The target is a LysR family transcriptional regulator from Pseudomonadota.

Target sequence: MENDPRLSLRLHFDSLTFGRGKADLLQAIAEEGSISAAGRRLGMSYRRAWALVEEMNRHFRAPLVESARGGAGGGGAGLTDLGRAVLGEYRALESLVRGAPQLAALRDMLARK

Starting antibody Fv, numbered sequentially along each chain: VH: QVQLVQSGAEVKKPGSSVKVSCKASGGSISKHIISWVRQAPGQGLEWMGWIHHLFGNTNYAQKFQGRVIITADESSNTAYMELNSLKSEDTAVYYCAKLSFRLRRRDGKLVLEEEVIWGQGTMVTVSS VL: DIVLTQTPLSLPVSLGDQASISCRSSQSLVESDGYIGLHWYLQKPGQSPKLLIYKASERASGVPDRFSGSGSGTDFTLKISRVEAEDLGVYFCSQDAHDDSVTFGAGTKLELK

Predicted starting complex, target first:
Amino acid sequence: MENDPRLSLRLHFDSLTFGRGKADLLQAIAEEGSISAAGRRLGMSYRRAWALVEEMNRHFRAPLVESARGGAGGGGAGLTDLGRAVLGEYRALESLVRGAPQLAALRDMLARK
Amino acid sequence: QVQLVQSGAEVKKPGSSVKVSCKASGGSISKHIISWVRQAPGQGLEWMGWIHHLFGNTNYAQKFQGRVIITADESSNTAYMELNSLKSEDTAVYYCAKLSFRLRRRDGKLVLEEEVIWGQGTMVTVSS
Amino acid sequence: DIVLTQTPLSLPVSLGDQASISCRSSQSLVESDGYIGLHWYLQKPGQSPKLLIYKASERASGVPDRFSGSGSGTDFTLKISRVEAEDLGVYFCSQDAHDDSVTFGAGTKLELK
């Protein structure tokens, strides 16, 4: 819809912050099939992307990202079943917020020029 | 804590090759990014490349592309750097460095901090 | 390739002095999510390099608080509030931003007057 705000949804679980950045990385890994390619797509270094993957893999009950049989010159990676579930739940939560009538109400309260 | 122990010093002739080893203890070498960096006598640090064996990923500095081969062997927990077609300007100390992360409690939260562990260095002398 | 330019290349000090070392990058080291791919190492004579500061301003474990890093974009600074004998050596900045490559500055030798 026109006028939709930029949504920045960040979840703070005890020792983990999970927001759009981590969700976008999981999605990019799933679509690109490697951490290196996902990082390039998102404008982040391999070291940064891997640090985010390592953070997620250590904070959830099982890894979200696993190695896959890779081709020459690039590492293969994909989401685990848990990784797909975490991404799916986060995106569903984003969709719920975007669909909330409260957003339209807040937009109507903004000053007009 | 993880440690990296490198193979001993080598003297090589121009045109030959060298293969330096970097053995890890206290953790799996394949789970971490292993960088190779060299330092010519009295000079600065020069990155050669890295390997992240768990994900099957390597990257080489353009200067060394085609001359350097970085590998890892999970069974021996050892990374290797092979440099071919040696010249006198390849005389340097060669380091491996392991990129590690550790969980640390800061302000009541667990965070991943970067931890870089260097090997002791391997002197490679190229002379006729 | 990203070029890092350190100044000065040699920094003579007396013990107890404040020291300041600059690292300038040929392009921004800040990624879209706010990651800053600029790190500082100290190499003492006869030793391997040791990580001091990562992500421009974060002290590595065991690094005294007299070391501080600052900067964003292309201009970064390492400061030592009170130089001690154990701080002498060569300081390198390093970058791992944006792609899979790594570069180092030429180094700054911190030495006694």

All structures and binding outcomes here are computed predictions, not measurements.

## Step 1

VH Phe55 in CDR-H2 contacts target Ile35, Trp50, Glu66, Ser67, Gly76 and Ala77, while VL His98 and Asp99 graze the region around target Ser45. What follows from VH p.Phe55Tyr with VL p.His98Gln and p.Asp99Ser?

Result: Predicted affinity decreases, and the parent sequence stays. The variant cannot be placed reliably, so no single swap can be blamed.

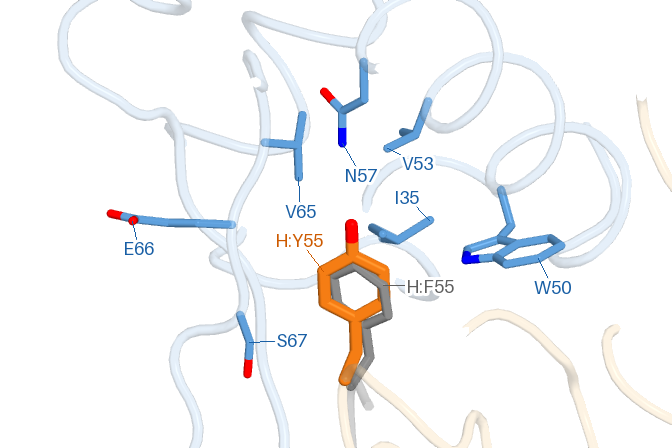
VH p.Phe55Tyr near target Ile35, Trp50 and Ser67, with the old side chain gray, the new orange and the target blue. Here and below, any dashes link polar atoms that lie close in one sampled model; some don't hold up in repeat predictions, and the text doesn't count them.

## Step 2

VH Thr58 in CDR-H2 makes no lasting target contact. Does VH p.Thr58Pro matter?

Result: It brings a large predicted loss, with no dependable pose, and is dropped. Proline restricts the backbone and may distort the neighboring binding loop.

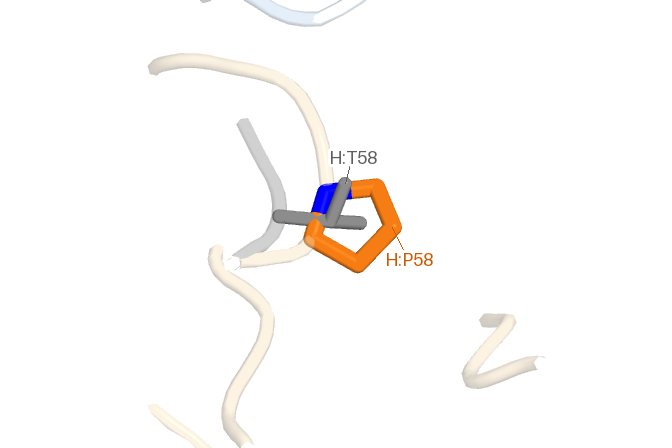
VH p.Thr58Pro laid onto the earlier pose, with no target residue close enough to draw.

## Step 3

VH Leu54 brushes target Ser67, VH Asn57 lies against target Tyr46, and VL Asp96 engages target Ser45 and salt-bridges Arg47. How do VH p.Leu54Tyr, VH p.Asn57Lys and VL p.Asp96Glu fare?

Result: A predicted gain carries all three into the parent sequence. VH Tyr54 rests on target Glu66 and Ser67, VH Lys57 stays against Tyr46, and VL Glu96 touches Arg47 without the salt bridge in this model. The ring's broader contact may help, though its share is not isolated.

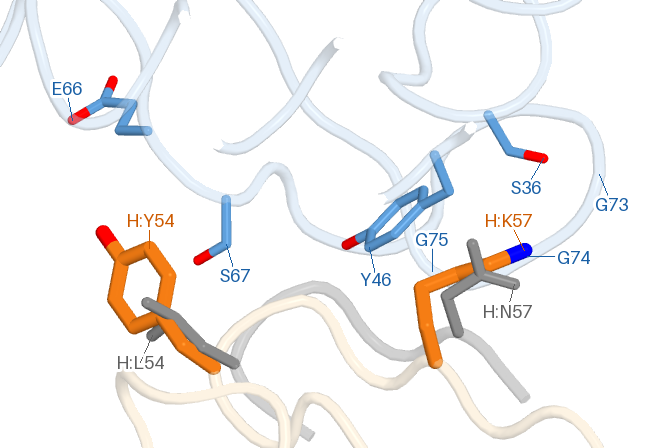
VH p.Asn57Lys and p.Leu54Tyr with target Ser36, Tyr46, Glu66 and Ser67.

## Step 4

VH Trp50 and VL Asp100 both touch target Tyr46, and VL Glu96 meets target Ser45 and Arg47. What happens with VH p.Trp50Tyr, VL p.Glu96Trp and VL p.Asp100Trp?

Result: Predicted affinity decreases sharply, and the swaps are discarded. No trustworthy pose emerges, but two bulky rings in CDR-L3 plausibly crowd a polar site that suits acids.

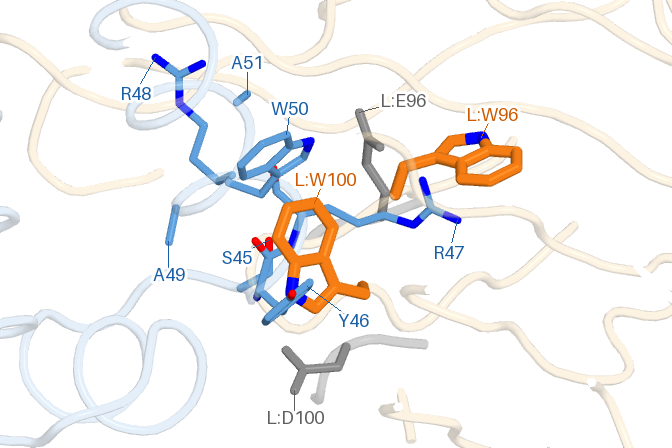
VL p.Asp100Trp and p.Glu96Trp laid onto the earlier pose beside target Ser45, Tyr46 and Arg47.

## Step 5

VH Lys109 in CDR-H3 has no persistent contact with the target. What does the charge reversal VH p.Lys109Glu do?

Result: The predicted gain is large, and the swap joins the parent sequence. VH Glu109 has no stable contact either. Elsewhere, VH His32 reaches target Trp50, and VH Tyr54 and Phe55 gain hydrogen bonds to the target backbone, while some other contacts disappear. The effect is presumably indirect, through loop shape or overall charge.

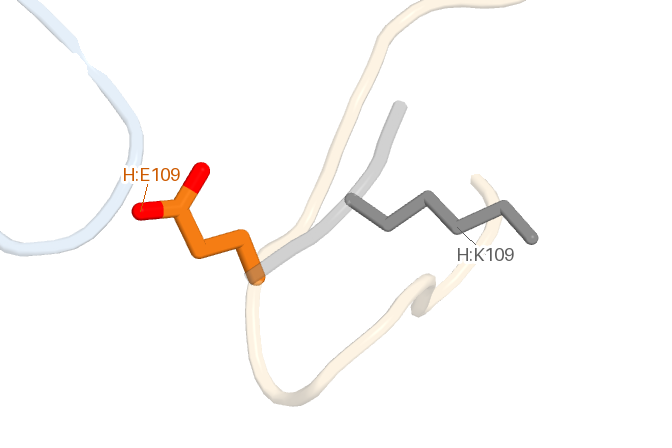
VH p.Lys109Glu, with the old binder laid onto the new pose and no target residue near enough to show.

## Step 6

VH Phe55 covers target Ile35, Val65 to Ser67 and Ala77. VH Leu112 touches target Glu54 and Glu55, and VL Glu31 hydrogen-bonds to target Ser45. What comes of VH p.Phe55Glu, VH p.Leu112Phe and VL p.Glu31Asp?

Result: A large predicted loss leaves the parent sequence unchanged. VH Glu55 keeps Ile35 but otherwise turns to target Tyr46, while VH Phe112 retains leucine's partners. VL Asp31 trades Ser45 for a salt bridge to target Arg48, and VL Ser32 loses its hydrogen bonds. Both a charge in the ring's partly nonpolar site and the disturbed CDR-L1 could contribute.

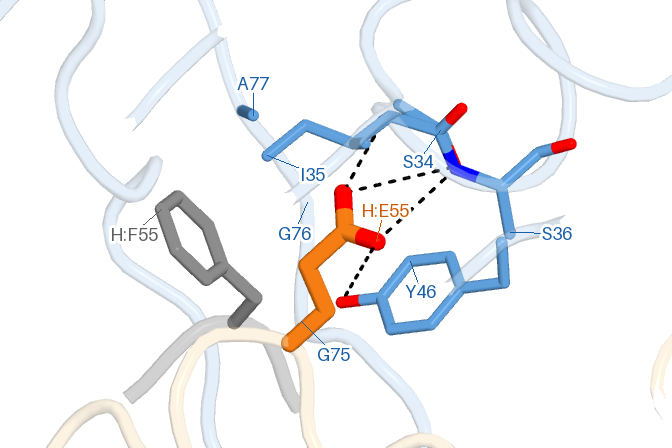
VH p.Phe55Glu with target Ile35, Tyr46 and Ala77.

## Step 7

VH Tyr54 lies on target Glu66 and Ser67, next to the patch under VH Phe55. VH Phe101 covers target Trp50, Ala51 and Glu54. How does the binder respond to VH p.Tyr54Asp, p.Phe55Leu and p.Phe101Leu?

Result: Predicted affinity decreases greatly, so none is kept. VH Leu101 preserves its contacts, but VH Leu55 touches only Ser67, and VH Asp54 exchanges its partners for a salt bridge to target Arg69. Losing the two CDR-H2 rings seems the likeliest cause.

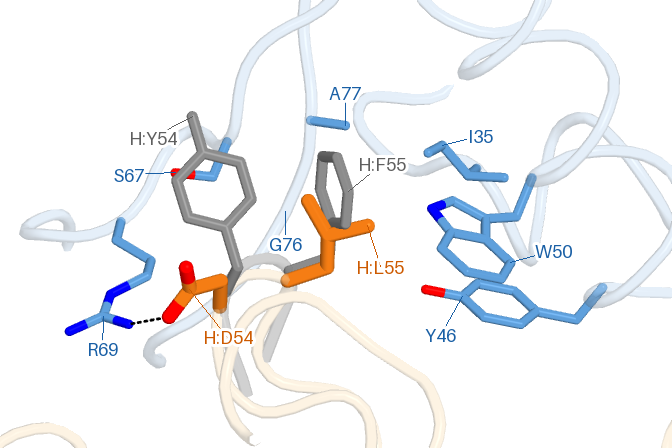
VH p.Phe55Leu and p.Tyr54Asp with target Ile35, Ser67, Arg69 and Ala77.

## Step 8

VH His32 touches target Trp50, VH Phe55 sits on the patch around target Ile35, and VH Leu112 meets target Glu54 and Glu55. What is the effect of VH p.His32Asn, p.Phe55Tyr and p.Leu112Phe?

Result: Predicted affinity increases, and this becomes the parent sequence. VH Asn32 and Phe112 keep the same partners. VH Tyr55 holds target Ile35, Ser67, Ala77 and the backbone bond to Gly76, but gives up Val65 and Glu66. These contacts do not explain the gain. Two of the swaps appeared in earlier losses, showing how a combination can mask a tolerated change.

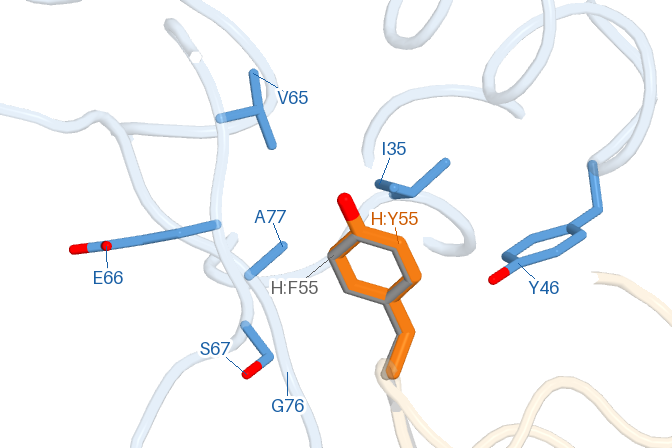
VH p.Phe55Tyr with target Ile35, Ser67, Gly76 and Ala77.

## Step 9

VH Gly56 skims target Gly75, VH Leu99 contacts target Arg47 and Trp50, and VL Tyr35 hydrogen-bonds to Arg47 and lies against Arg48. Where do VH p.Gly56Val, VH p.Leu99Phe and VL p.Tyr35Lys lead?

Result: Predicted affinity is essentially unchanged, and the parent sequence stands. VH Val56 remains peripheral, VH Phe99 only brushes its partners, and VL Lys35 keeps just Arg48. New contacts from VH Phe101 and Phe112 to target Arg58 may offset what is given up.

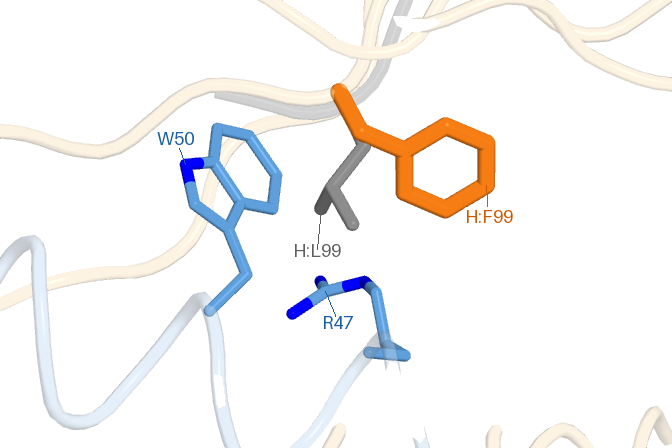
VH p.Leu99Phe with target Arg47 and Trp50.

## Step 10

VH Tyr54 contacts target Glu66 and Ser67, VH Phe112 rests on target Glu54 and Glu55, and VL His39 grazes target Arg47. What about VH p.Tyr54Asp, VH p.Phe112Ile and VL p.His39Asn?

Result: The set gives a predicted loss and is left behind. VH Asp54 again pairs with target Arg69 and leaves Glu66. VH Ile112 shifts from target Glu54 toward Arg58 and His59, and VL Asn39 has no lasting contact. As in step 7, the salt bridge apparently cannot make up for the rest.

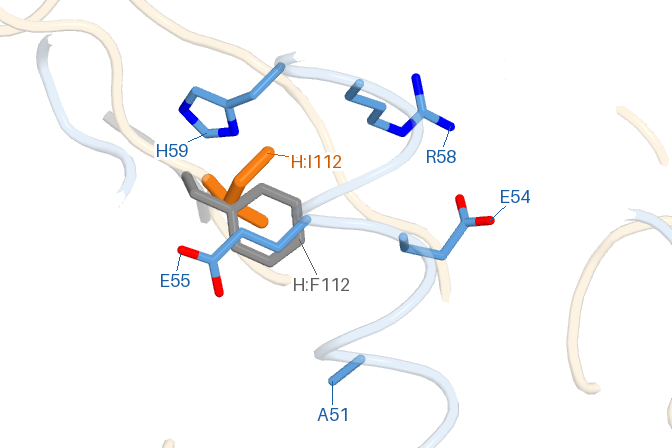
VH p.Phe112Ile with target Glu54, Glu55, Arg58 and His59.

## Step 11

VH Ile33 and His52 both lie against target Tyr46 and Trp50, with His52 also hydrogen-bonding to Tyr46. VH Gly56 is near target Gly75. How do VH p.Ile33Phe, p.His52Leu and p.Gly56Ser perform?

Result: Predicted affinity decreases, so the parent sequence remains. VH Phe33 adds target Arg47, and VH Ser56 stays marginal. VH Leu52 touches both rings but cannot form the hydrogen bond, and VH Tyr55 loses its backbone bond to target Gly76. Those missing polar links may outweigh the added contact.

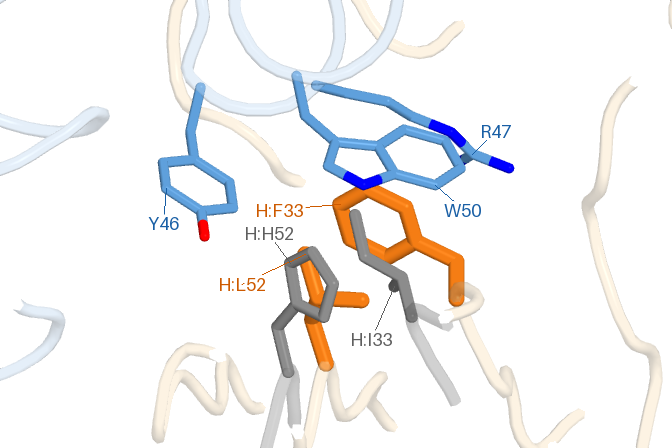
VH p.Ile33Phe and p.His52Leu with target Tyr46, Arg47 and Trp50.

## Step 12

VH Asn32 touches target Trp50, VH Tyr55 covers target Ile35, Ser67 and Ala77, and VL Glu96 now salt-bridges target Arg47. What do VH p.Asn32Ser, VH p.Tyr55Arg and VL p.Glu96Leu yield?

Result: They yield a large predicted loss and are not retained. VH Ser32 hardly reaches Trp50. VH Arg55 hydrogen-bonds to Ser67 but abandons Ile35 and Ala77, and VL Leu96 touches Arg47 without pairing its charge. The lost ring and lost acid are both plausible causes.

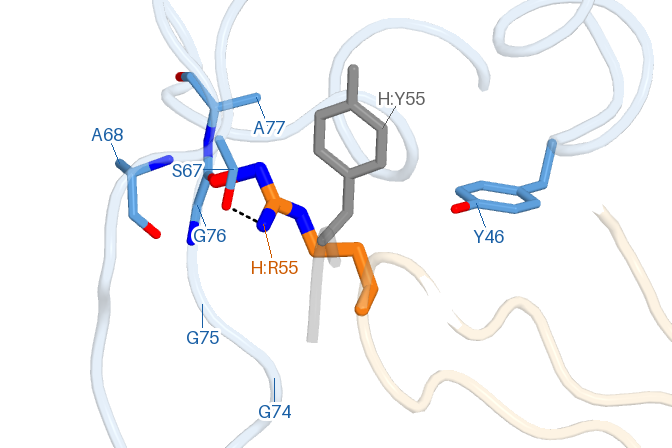
VH p.Tyr55Arg with target Ser67, Gly75 and Ala77.

## Step 13

VH His52 sits against target Tyr46 and Trp50 and hydrogen-bonds to the tyrosine. What does VH p.His52Trp do alone?

Result: Predicted affinity decreases steeply, and histidine stays. VH Trp52 touches both rings and adds target Ile35, but the hydrogen bond is gone. This site probably needs a compact polar ring more than extra surface.

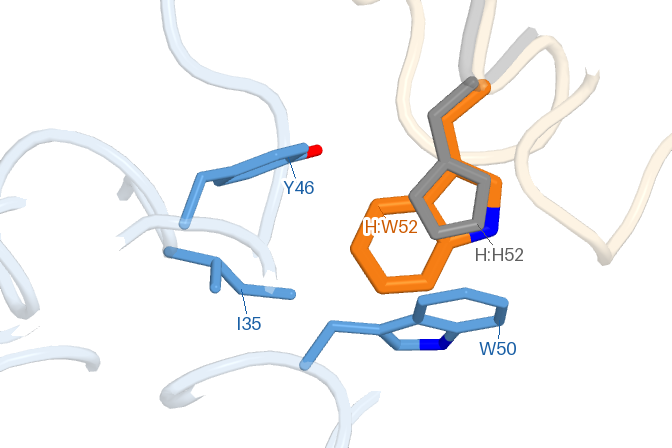
VH p.His52Trp with target Ile35, Tyr46 and Trp50.

## Step 14

VH His52 spans target Tyr46 and Trp50, VH Phe112 covers target Glu54 and Glu55, and VL Glu96 pairs with target Arg47. How do VH p.His52Asn, VH p.Phe112Leu and VL p.Glu96Asp compare?

Result: With a predicted loss, they do not replace the parent sequence. VL Asp96 keeps the salt bridge, but VH Leu112 loses Glu54. VH Asn52 keeps the Tyr46 hydrogen bond yet misses Trp50, suggesting that histidine's value lies in supplying both.

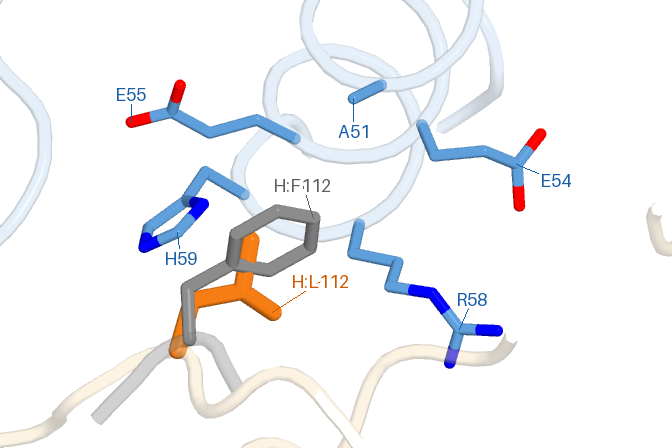
VH p.Phe112Leu with target Glu54, Glu55 and Arg58.

## Step 15

VL Ser32 hydrogen-bonds to the backbone of target Leu42 and Gly43, VL Tyr35 to target Arg47, and VL Asp100 to the backbone of target Tyr46. What follows from VL p.Ser32Met, p.Tyr35Met and p.Asp100Ile?

Result: Predicted affinity decreases, and the swaps are set aside. VL Met32 leans on target Leu42, VL Met35 on Arg48, and VL Ile100 has no stable partner. Nonpolar contact seems a poor substitute for these hydrogen bonds, although step 9 tolerates losing the one from VL Tyr35.

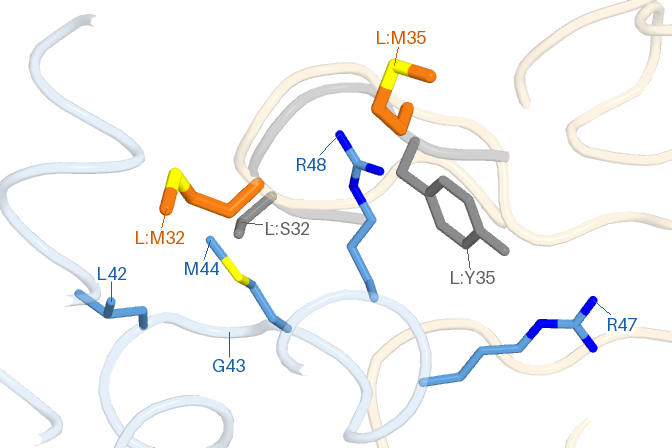
VL p.Ser32Met and p.Tyr35Met with target Leu42, Gly43, Arg47 and Arg48.

## What the predictions favor

The best design comes from step 8 and shows a large predicted gain over the start, with a confidently modeled interface. It carries VH p.His32Asn, p.Leu54Tyr, p.Phe55Tyr, p.Asn57Lys, p.Lys109Glu and p.Leu112Phe, plus VL p.Asp96Glu.

Final sequence: VH: QVQLVQSGAEVKKPGSSVKVSCKASGGSISKNIISWVRQAPGQGLEWMGWIHHYYGKTNYAQKFQGRVIITADESSNTAYMELNSLKSEDTAVYYCAKLSFRLRRRDGELVFEEEVIWGQGTMVTVSS VL: DIVLTQTPLSLPVSLGDQASISCRSSQSLVESDGYIGLHWYLQKPGQSPKLLIYKASERASGVPDRFSGSGSGTDFTLKISRVEAEDLGVYFCSQEAHDDSVTFGAGTKLELK

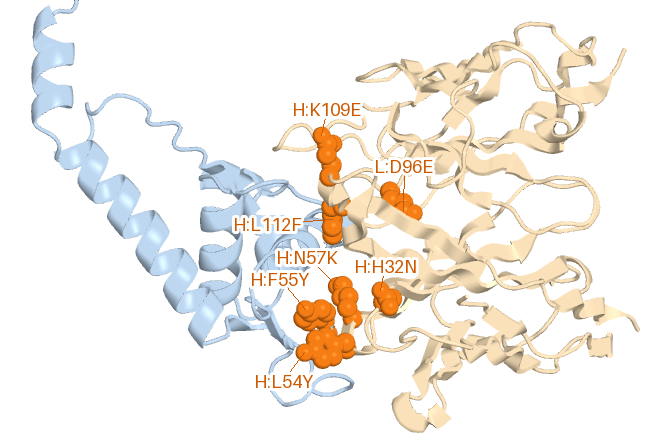
The final complex, with the target pale blue, the binder pale orange and side chains that differ from the start as orange spheres.

The interface centers on target Tyr46, Arg47 and Trp50. The predictions favor histidine at VH 52, touching both target rings and hydrogen-bonding to Tyr46, with VH Ile33 and Trp50 alongside. They favor tyrosine at VH 54 against target Glu66 and Ser67, and tyrosine or phenylalanine at VH 55 over target Ile35 and Ala77. In CDR-H3, VH Phe101 and Phe112 cover the helix around target Glu54, and glutamate is preferred to lysine at VH 109 despite making no steady contact.

Target Arg47 and Arg48 are met by acids at VH 114, VL 96 and VL 33, while polar VL Glu31, Ser32 and Asp100 hydrogen-bond along target Leu42 to Tyr46.

The clearest swaps to avoid, each tested alone, are proline at VH 58 and tryptophan at VH 52. Combined swaps also argue, less directly, against removing the rings at VH 54 and 55 or putting hydrophobic side chains at VL 32, 96 and 100.